# A helical minibinder against a MoaD/ThiS family protein

The target, a MoaD/ThiS family protein from Thermodesulfobacteriota, or possibly one domain of it: MAVTVAFHGFPEVRRAAGTTAFRLEPDPPTLGALLEALRERGVPVGERLLSPEGHIQDTVQVIRNGEEWLARDRPDTPLRPGDEITFLFMMAGG

The starting binder, 73 residues long: MIAKFRKILERIRKALAESGGKDPELRNLTRIFGNLFNKYVKAIKNGASKAEIRLYSTRLTILLPHVEEAIAQ

The two are predicted to dock like this:
């Protein structure tokens, strides 16, 4: 049950991994488990993505399948096989 | 604002085409921005609520610096 993750505005991910897109298999298939899978994979998302408490930062937008903007405070959000999740850091100054 | 966003969409589409369609960052941003732009134009043409139109324009604006950065790189 693969999910693709893409990052925009996370230079530490590109620098460390050489890519900003990843294929993961969250179990259970939820947004929260996806974040855990990223951590387990060693993706260096840093403080831009997650607060110290493990919550998605309020400066991050979560976009599903290039269209649906998901609530970032709902880790129980179910994901579907083949979903493409984009994490986008909201830059200052628009 | 339609003209401004349309020009930006044309620019990222051109950048994607020049990359041979293979740059995943350009492809993803083009998809996201394009989908939002289509919804924005449709909402205006169909007389959607001001709140709905503002939602789309706000989201397009959020994407602008990412689109500009991707084109420049």
């Amino acid at each position: 049950m693969a999910v693709t993750v893409a990052f925009h505005g996370f230079p530490e991910v590109r620098r460390a991994a050489g890519t900003t897109a990843f294929r993961l298999e969250p179990d259970p298939p939820t947004l929260g488990a996806l974040l855990e899978a990223l951590r387990e994979r060693g993706v260096p998302v840093g403080e831009r993505l997650l607060s110290p408490e493990g919550h998605i930062q309020d400066t991050v937008q979560v976009i599903r399948n290039g269209e649906e903007w998901l609530a970032r405070d709902r880790p129980d959000t179910p994901l579907r096989p083949g979903d493409e999740i984009t994490f986008l850091f909201m830059m200052a100054g628009g | 604002m339609i003209a401004k966003f349309r020009k930006i969409l044309e620019r990222i589409r051109k950048a994607l085409a020049e990359s041979g369609g293979k740059d995943p960052e350009l492809r993803n941003l083009t998809r996201i921005f394009g989908n939002l732009f289509n919804k924005y134009v449709k909402a205006i043409k169909n007389g959607a609520s001001k709140a709905e139109i503002r939602l789309y324009s706000t989201r397009l604006t959020i994407l602008l610096p990412h689109v500009e950065e991707a084109i420049a790189q």

The site centred on the target's strands, which presented H8, I63, W69, T86, L88 and M90, with charged groups at R14, E67 and E84 and a loop at N65 and G66. The binder met it with helix 2, through residues from E25 to K39, and helix 3, through residues from R59 to H66.

All structures and outcomes here were computed rather than measured, with the effect of each replacement inferred from the predicted complex. Each mutant was made from, and compared with, the parent sequence, meaning the best design up to that point.

## 1. N28->Q

N28->Q, in helix 2, was predicted to weaken binding. The binder's asparagine had hydrogen-bonded to target H8 and T86. Glutamine, one methylene longer, kept those bonds and lay closer against both residues, while binder L36 lost contact with target W69. The local contacts did not explain the decline, and the mutant was set aside.

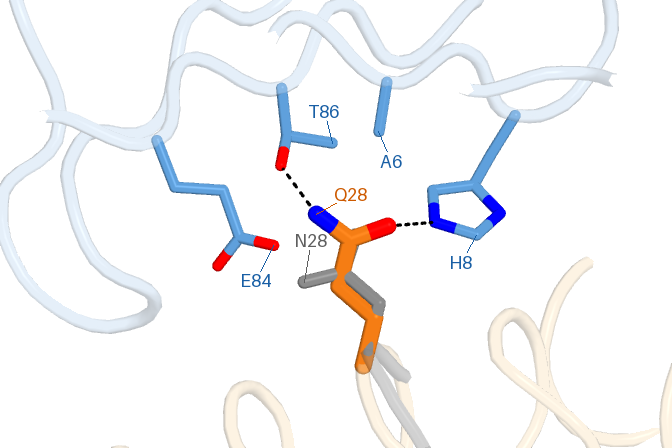
N28->Q beside target A6, H8, E84 and T86, with the old side chain in gray, the new one in orange and target residues in blue. These views use one predicted model apiece and draw its polar contacts as dashes; the description keeps to bonds found in a majority of the models.

## 2. R59->A

R59->A, in helix 3, was predicted to impair binding severely. The arginine had rested against target W69, whereas alanine only grazed target L88 and M90. Binder Y56 moved into contact with W69, and binder K39 lost its salt bridge to target E67. An arginine's long chain and flat cationic tip suit an indole ring, and a methyl group was probably too small a substitute. R59 was kept.

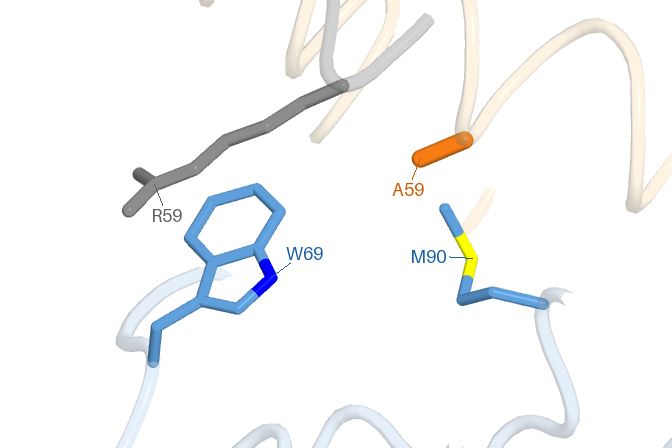
R59->A with target W69 and M90.

## 3. N28->L/H66->F

The mutant N28->L/H66->F was predicted to bind far more weakly. In helix 2, leucine touched target T86 but gave up the asparagine's hydrogen bonds to H8 and T86. In helix 3, phenylalanine stayed against target H8 and L88 and met F89 and M90, but lost the histidine's hydrogen bond to the F89 backbone and its contact with M91. Trading hydrogen bonds for nonpolar contact may have been costly, though neither replacement could be blamed alone. Both were dropped.

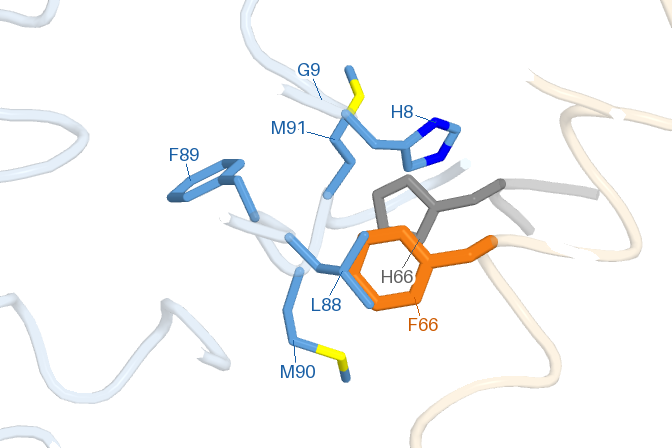
H66->F among target H8, G9, L88, F89, M90 and M91.

## 4. L36->F

With L36->F, in helix 2, the binder underperformed in silico. Leucine had leaned on target W69. Phenylalanine touched both W69 and E67, while the salt bridge from binder K39 to E67 disappeared. The larger ring made more contact but may have fitted this edge of the site less comfortably, and leucine stayed.

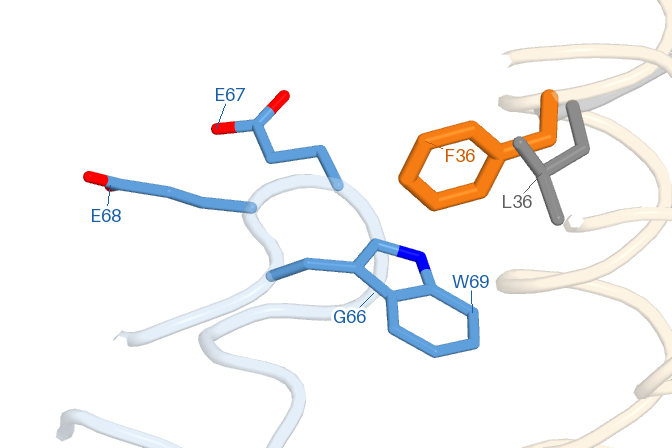
L36->F near target G66, E67, E68 and W69.

## 5. L29->Y

L29->Y, in helix 2, was predicted to destabilize the complex markedly. Leucine had sat against target H8, and tyrosine extended that contact to L88. On either side, however, binder E25 lost its salt bridge to target R14 and binder I32 came away from target T86. The bulky ring probably disturbed the seating of the helix, and it was not retained.

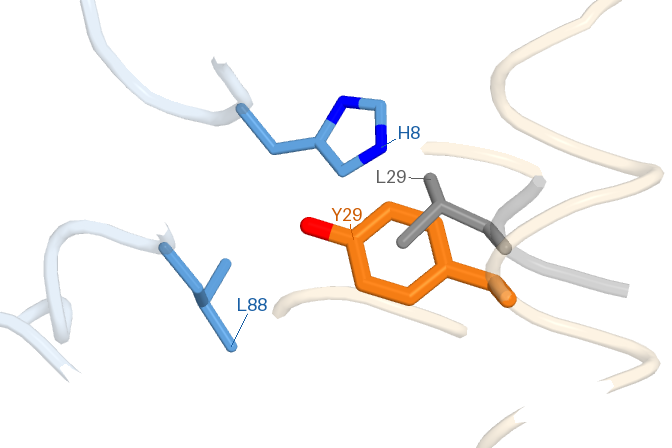
L29->Y with target H8 and L88.

## 6. L36->Y

L36->Y was predicted to impair binding. Tyrosine preserved the leucine's contact with target W69, reached E67 and hydrogen-bonded to the E67 backbone. Even with this added bond it fell short of the parent sequence, as phenylalanine had. Together the two mutants suggested that an aromatic ring was too bulky here, and leucine again remained.

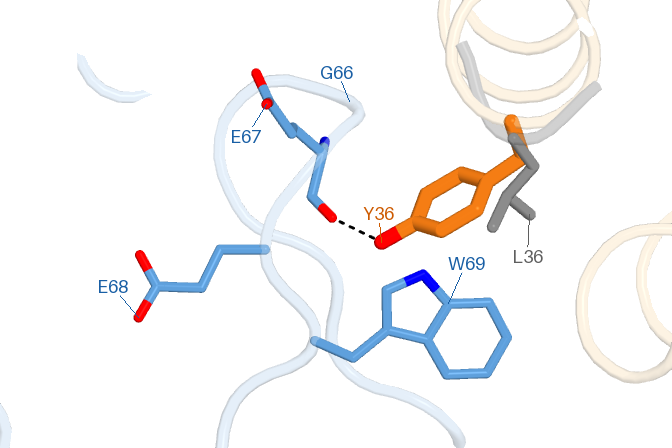
L36->Y near target G66, E67, E68 and W69.

## 7. K39->A

K39->A, in helix 2, was predicted to leave binding essentially unchanged. The lysine had lain against target E67 and formed a salt bridge with it, while alanine made no lasting contact with the target. Exposed ion pairs often contribute little because water competes for both charges. Loss of this bridge was therefore an unlikely explanation for the results of R59->A and L36->F. With nothing gained, K39 was kept.

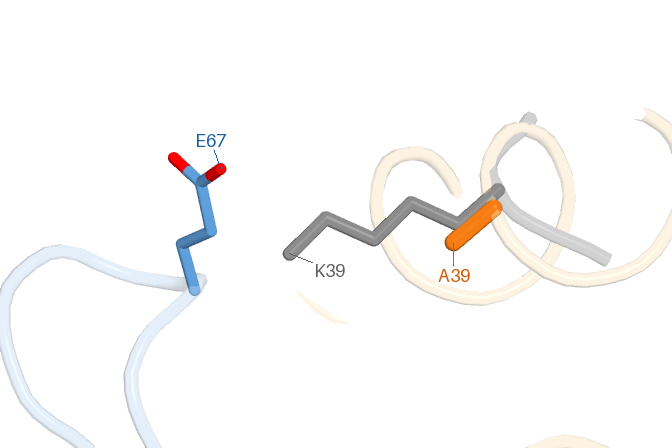
K39->A opposite target E67.

## 8. L29->R/R31->G

L29->R/R31->G, both in helix 2, was predicted to weaken binding greatly. In the parent sequence, L29 touched target H8, while R31 lay along target N65 and G66 and paired with E84. The mutant could not be placed reliably on the target, so its contacts were unknown. A charge at a nonpolar position, removal of the R31 side chain and glycine's low helix propensity were all plausible causes. Neither replacement was carried forward.

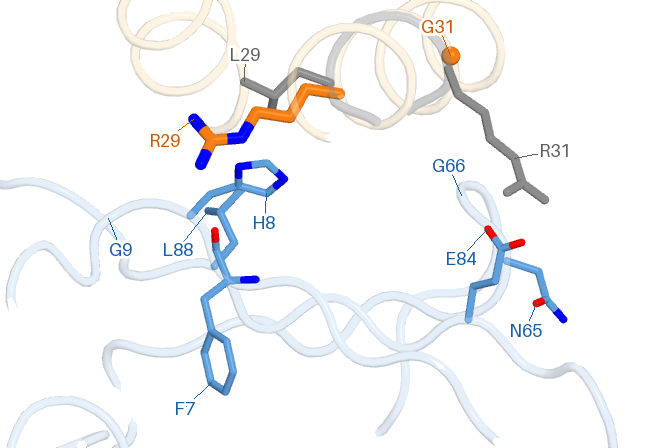
L29->R/R31->G laid onto the parent sequence's pose, with target F7, H8, G9, N65, G66, E84 and L88.

## 9. N28->R

N28->R was predicted to strengthen binding. Arginine kept the asparagine's hydrogen bond to target H8, exchanged the bond to T86 for close contact, touched A6 and formed a salt bridge with E84. Binder R31 gave up its own bridge to E84, and binder E25 gained a hydrogen bond to target T20.

Arginine could lie across the strands and still deliver a charge to E84, a combination that neither glutamine nor leucine offered and that probably explained the gain. This mutant became the parent sequence.

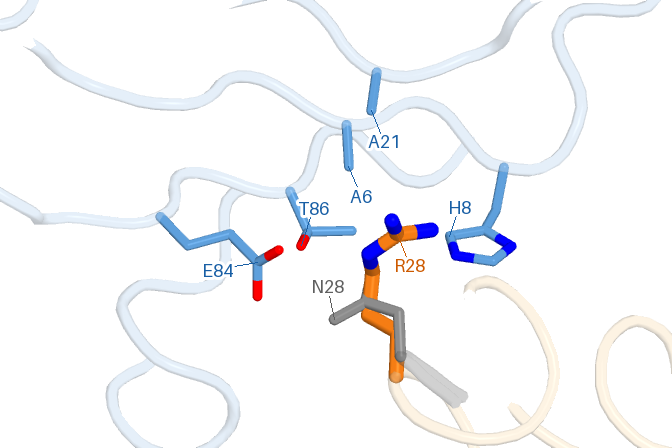
N28->R with target A6, H8, A21, E84 and T86.

## 10. I32->H/I62->W

I32->H/I62->W underperformed badly in silico. In helix 2, histidine kept the isoleucine's contacts with target I63 and G66 and added T86. In helix 3, tryptophan spread from target M90 to Q61, W69 and G94. Meanwhile binder R28 lost its hydrogen bond to target H8 and its contact with T86. A polar ring against target I63 or excess bulk near M90 could have been responsible, and both replacements were discarded.

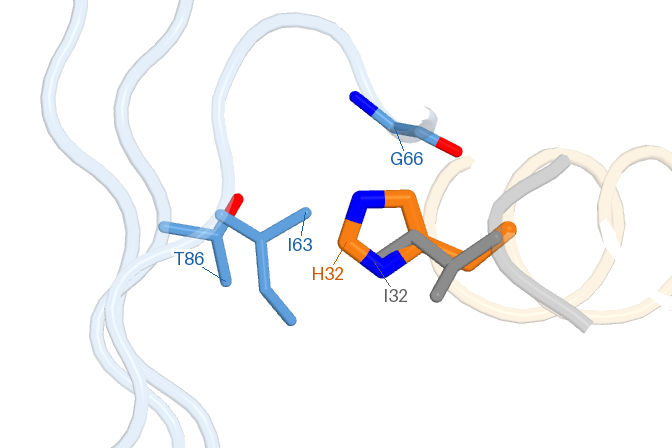
I32->H against target I63, G66 and T86.

## 11. E25->S/L63->W

A large drop in affinity was predicted for E25->S/L63->W. In helix 2, serine lost the glutamate's salt bridge to target R14 and hydrogen bond to T20, and scarcely reached H8. In helix 3, binder L63 had only brushed target W69 and L88, whereas tryptophan pressed against H8, I63, T86 and L88 and hydrogen-bonded to the G66 backbone. The indole may have crowded the centre of the site, or the missing acid may have outweighed its contacts. The parent sequence stood.

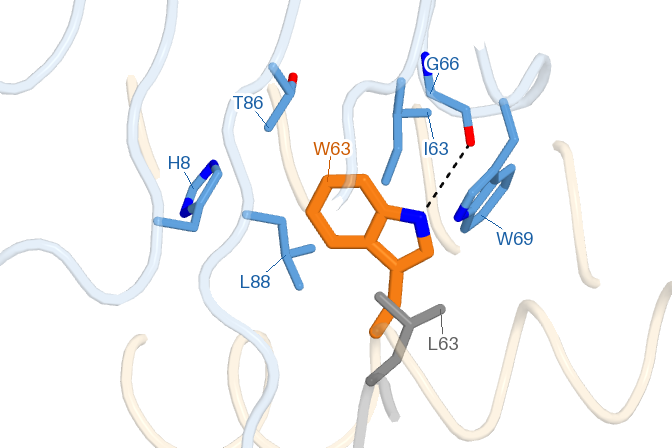
L63->W among target H8, I63, G66, W69, T86 and L88.

## 12. L29->K

The L29->K mutant was predicted to bind more weakly. Lysine touched target H8 as leucine had, but hydrogen bonds from binder E25 to target T20 and from binder R28 to H8 were lost. Alongside the tyrosine and arginine mutants, this suggested that position 29 suited a compact, uncharged side chain that left its polar neighbours undisturbed. Leucine was retained.

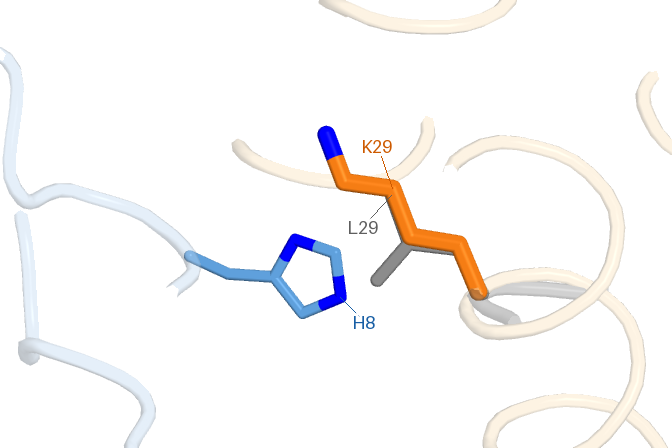
L29->K next to target H8.

## 13. I62->G

I62->G, in helix 3, was predicted to stabilize the complex. Isoleucine had rested on target M90, which glycine hardly touched. The neighbouring binder L63 now settled against target L88 and M90, although binder P65 lost contact with target M91. Removing the branched side chain may have let the helix sit closer, a reading compatible with the poor result of the mutant carrying tryptophan here. G62 joined R28 in the parent sequence.

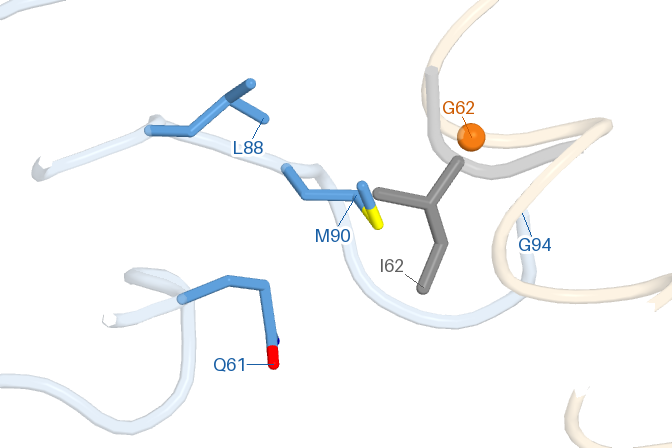
I62->G with target Q61, L88, M90 and G94.

## 14. E25->M/L63->Y

E25->M/L63->Y was predicted to bind much more weakly. Methionine maintained contact with target H8 but could not reproduce the glutamate's bonds to R14 and T20. Tyrosine kept the leucine's contacts with target L88 and M90 and added hydrogen bonds to Q61 and W69. Like E25->S/L63->W, this mutant removed an acid and introduced an aromatic ring, so the two effects remained inseparable. It was not carried forward.

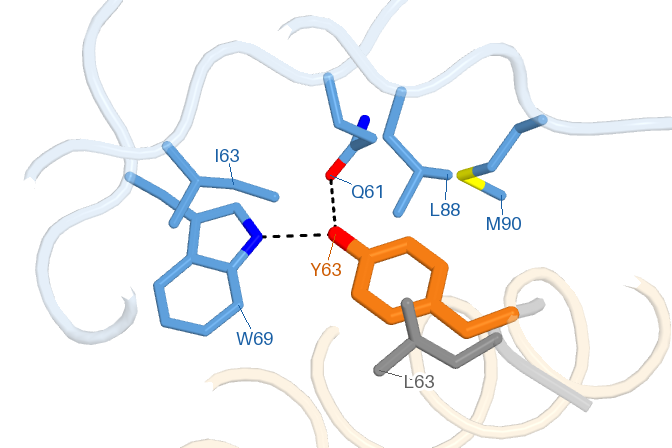
L63->Y among target Q61, I63, W69, L88 and M90.

## 15. E25->D/L36->V

E25->D/L36->V outperformed the parent sequence in silico. Aspartate, though shorter than glutamate, preserved the contact with target H8, the salt bridge to R14 and the hydrogen bond to T20. Valine sat firmly against target W69, which L36 by then only skimmed. Binder K39 lost a hydrogen bond to the target E67 backbone. The shorter side chains may have allowed a snugger fit, but neither was tested alone. Both entered the parent sequence.

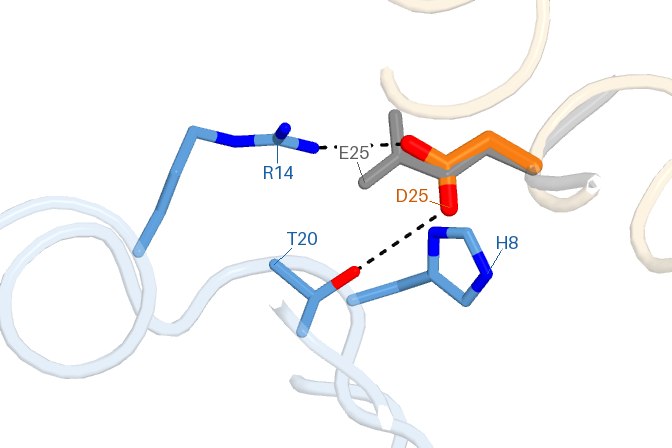
E25->D with target H8, R14 and T20.

## 16. I32->L/Q73->H

I32->L/Q73->H was predicted to destabilize the complex. Leucine kept the isoleucine's contacts with target I63 and G66 and added W69, while binder R31 drew away from G66. At the binder's C-terminus, glutamine had made only glancing contact with target R14, and histidine made none that persisted. The altered branching at position 32 was a plausible cause, but the contacts did not settle the matter. Both replacements were dropped.

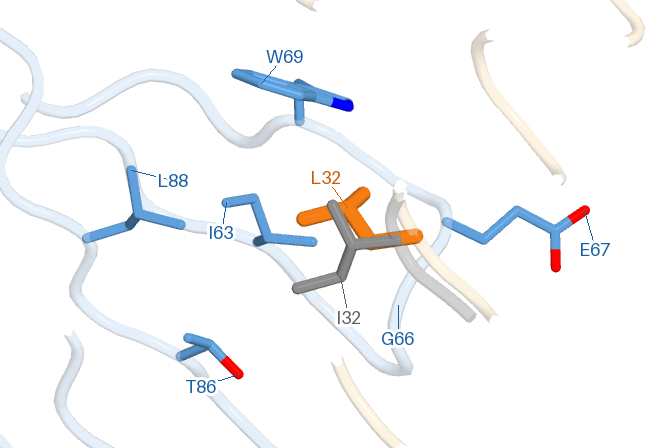
I32->L with target I63, G66, E67, W69, T86 and L88.

## What the target asks of a binder

The best design carried E25->D/N28->R/L36->V/I62->G. It had a confidently modelled interface and was predicted to bind far more tightly than the starting binder.

Its sequence: MIAKFRKILERIRKALAESGGKDPDLRRLTRIFGNVFNKYVKAIKNGASKAEIRLYSTRLTGLLPHVEEAIAQ

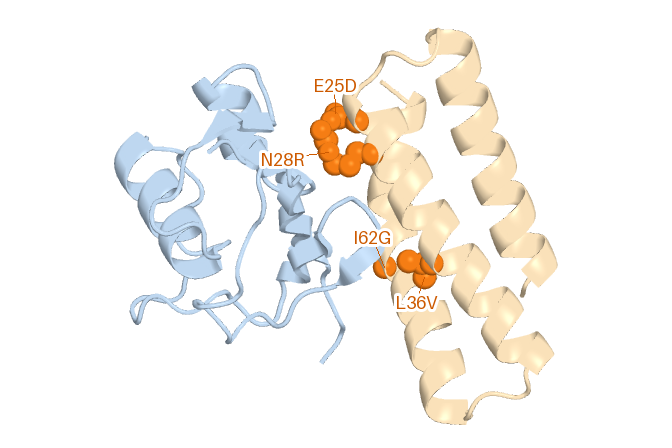
The whole final complex, with the target in pale blue, the binder in pale orange and side chains that differ from the start as orange spheres.

On helix 2, the predictions favored an acid at position 25 facing target R14 and T20, and arginine at 28 spanning target A6, H8, T86 and E84. They favored modest aliphatic side chains alongside these: L29 against target H8, I32 against target I63 and G66, and V36 against target W69. Binder R31 and N35 hydrogen-bonded to the backbone of the target's N65–G66 loop, though neither was varied alone, and the charge at binder position 39 appeared dispensable.

On helix 3, they favored arginine at 59 against target W69 and glycine at 62, which appeared to make room for binder L63 to meet target L88 and M90. Binder H66 touched target H8 and L88 and hydrogen-bonded to the F89 backbone.

The predictions disfavored aromatic rings at binder positions 29 and 36, a positive charge at 29 and truncation of R59. Less certainly, because the evidence came from paired replacements, they disfavored removing the acid at 25, replacing I32 or H66, and placing large rings at 62 or 63. Added bulk often brought new contacts yet weaker predicted binding, so close fit and well-placed charges appeared to matter more than the extent of contact.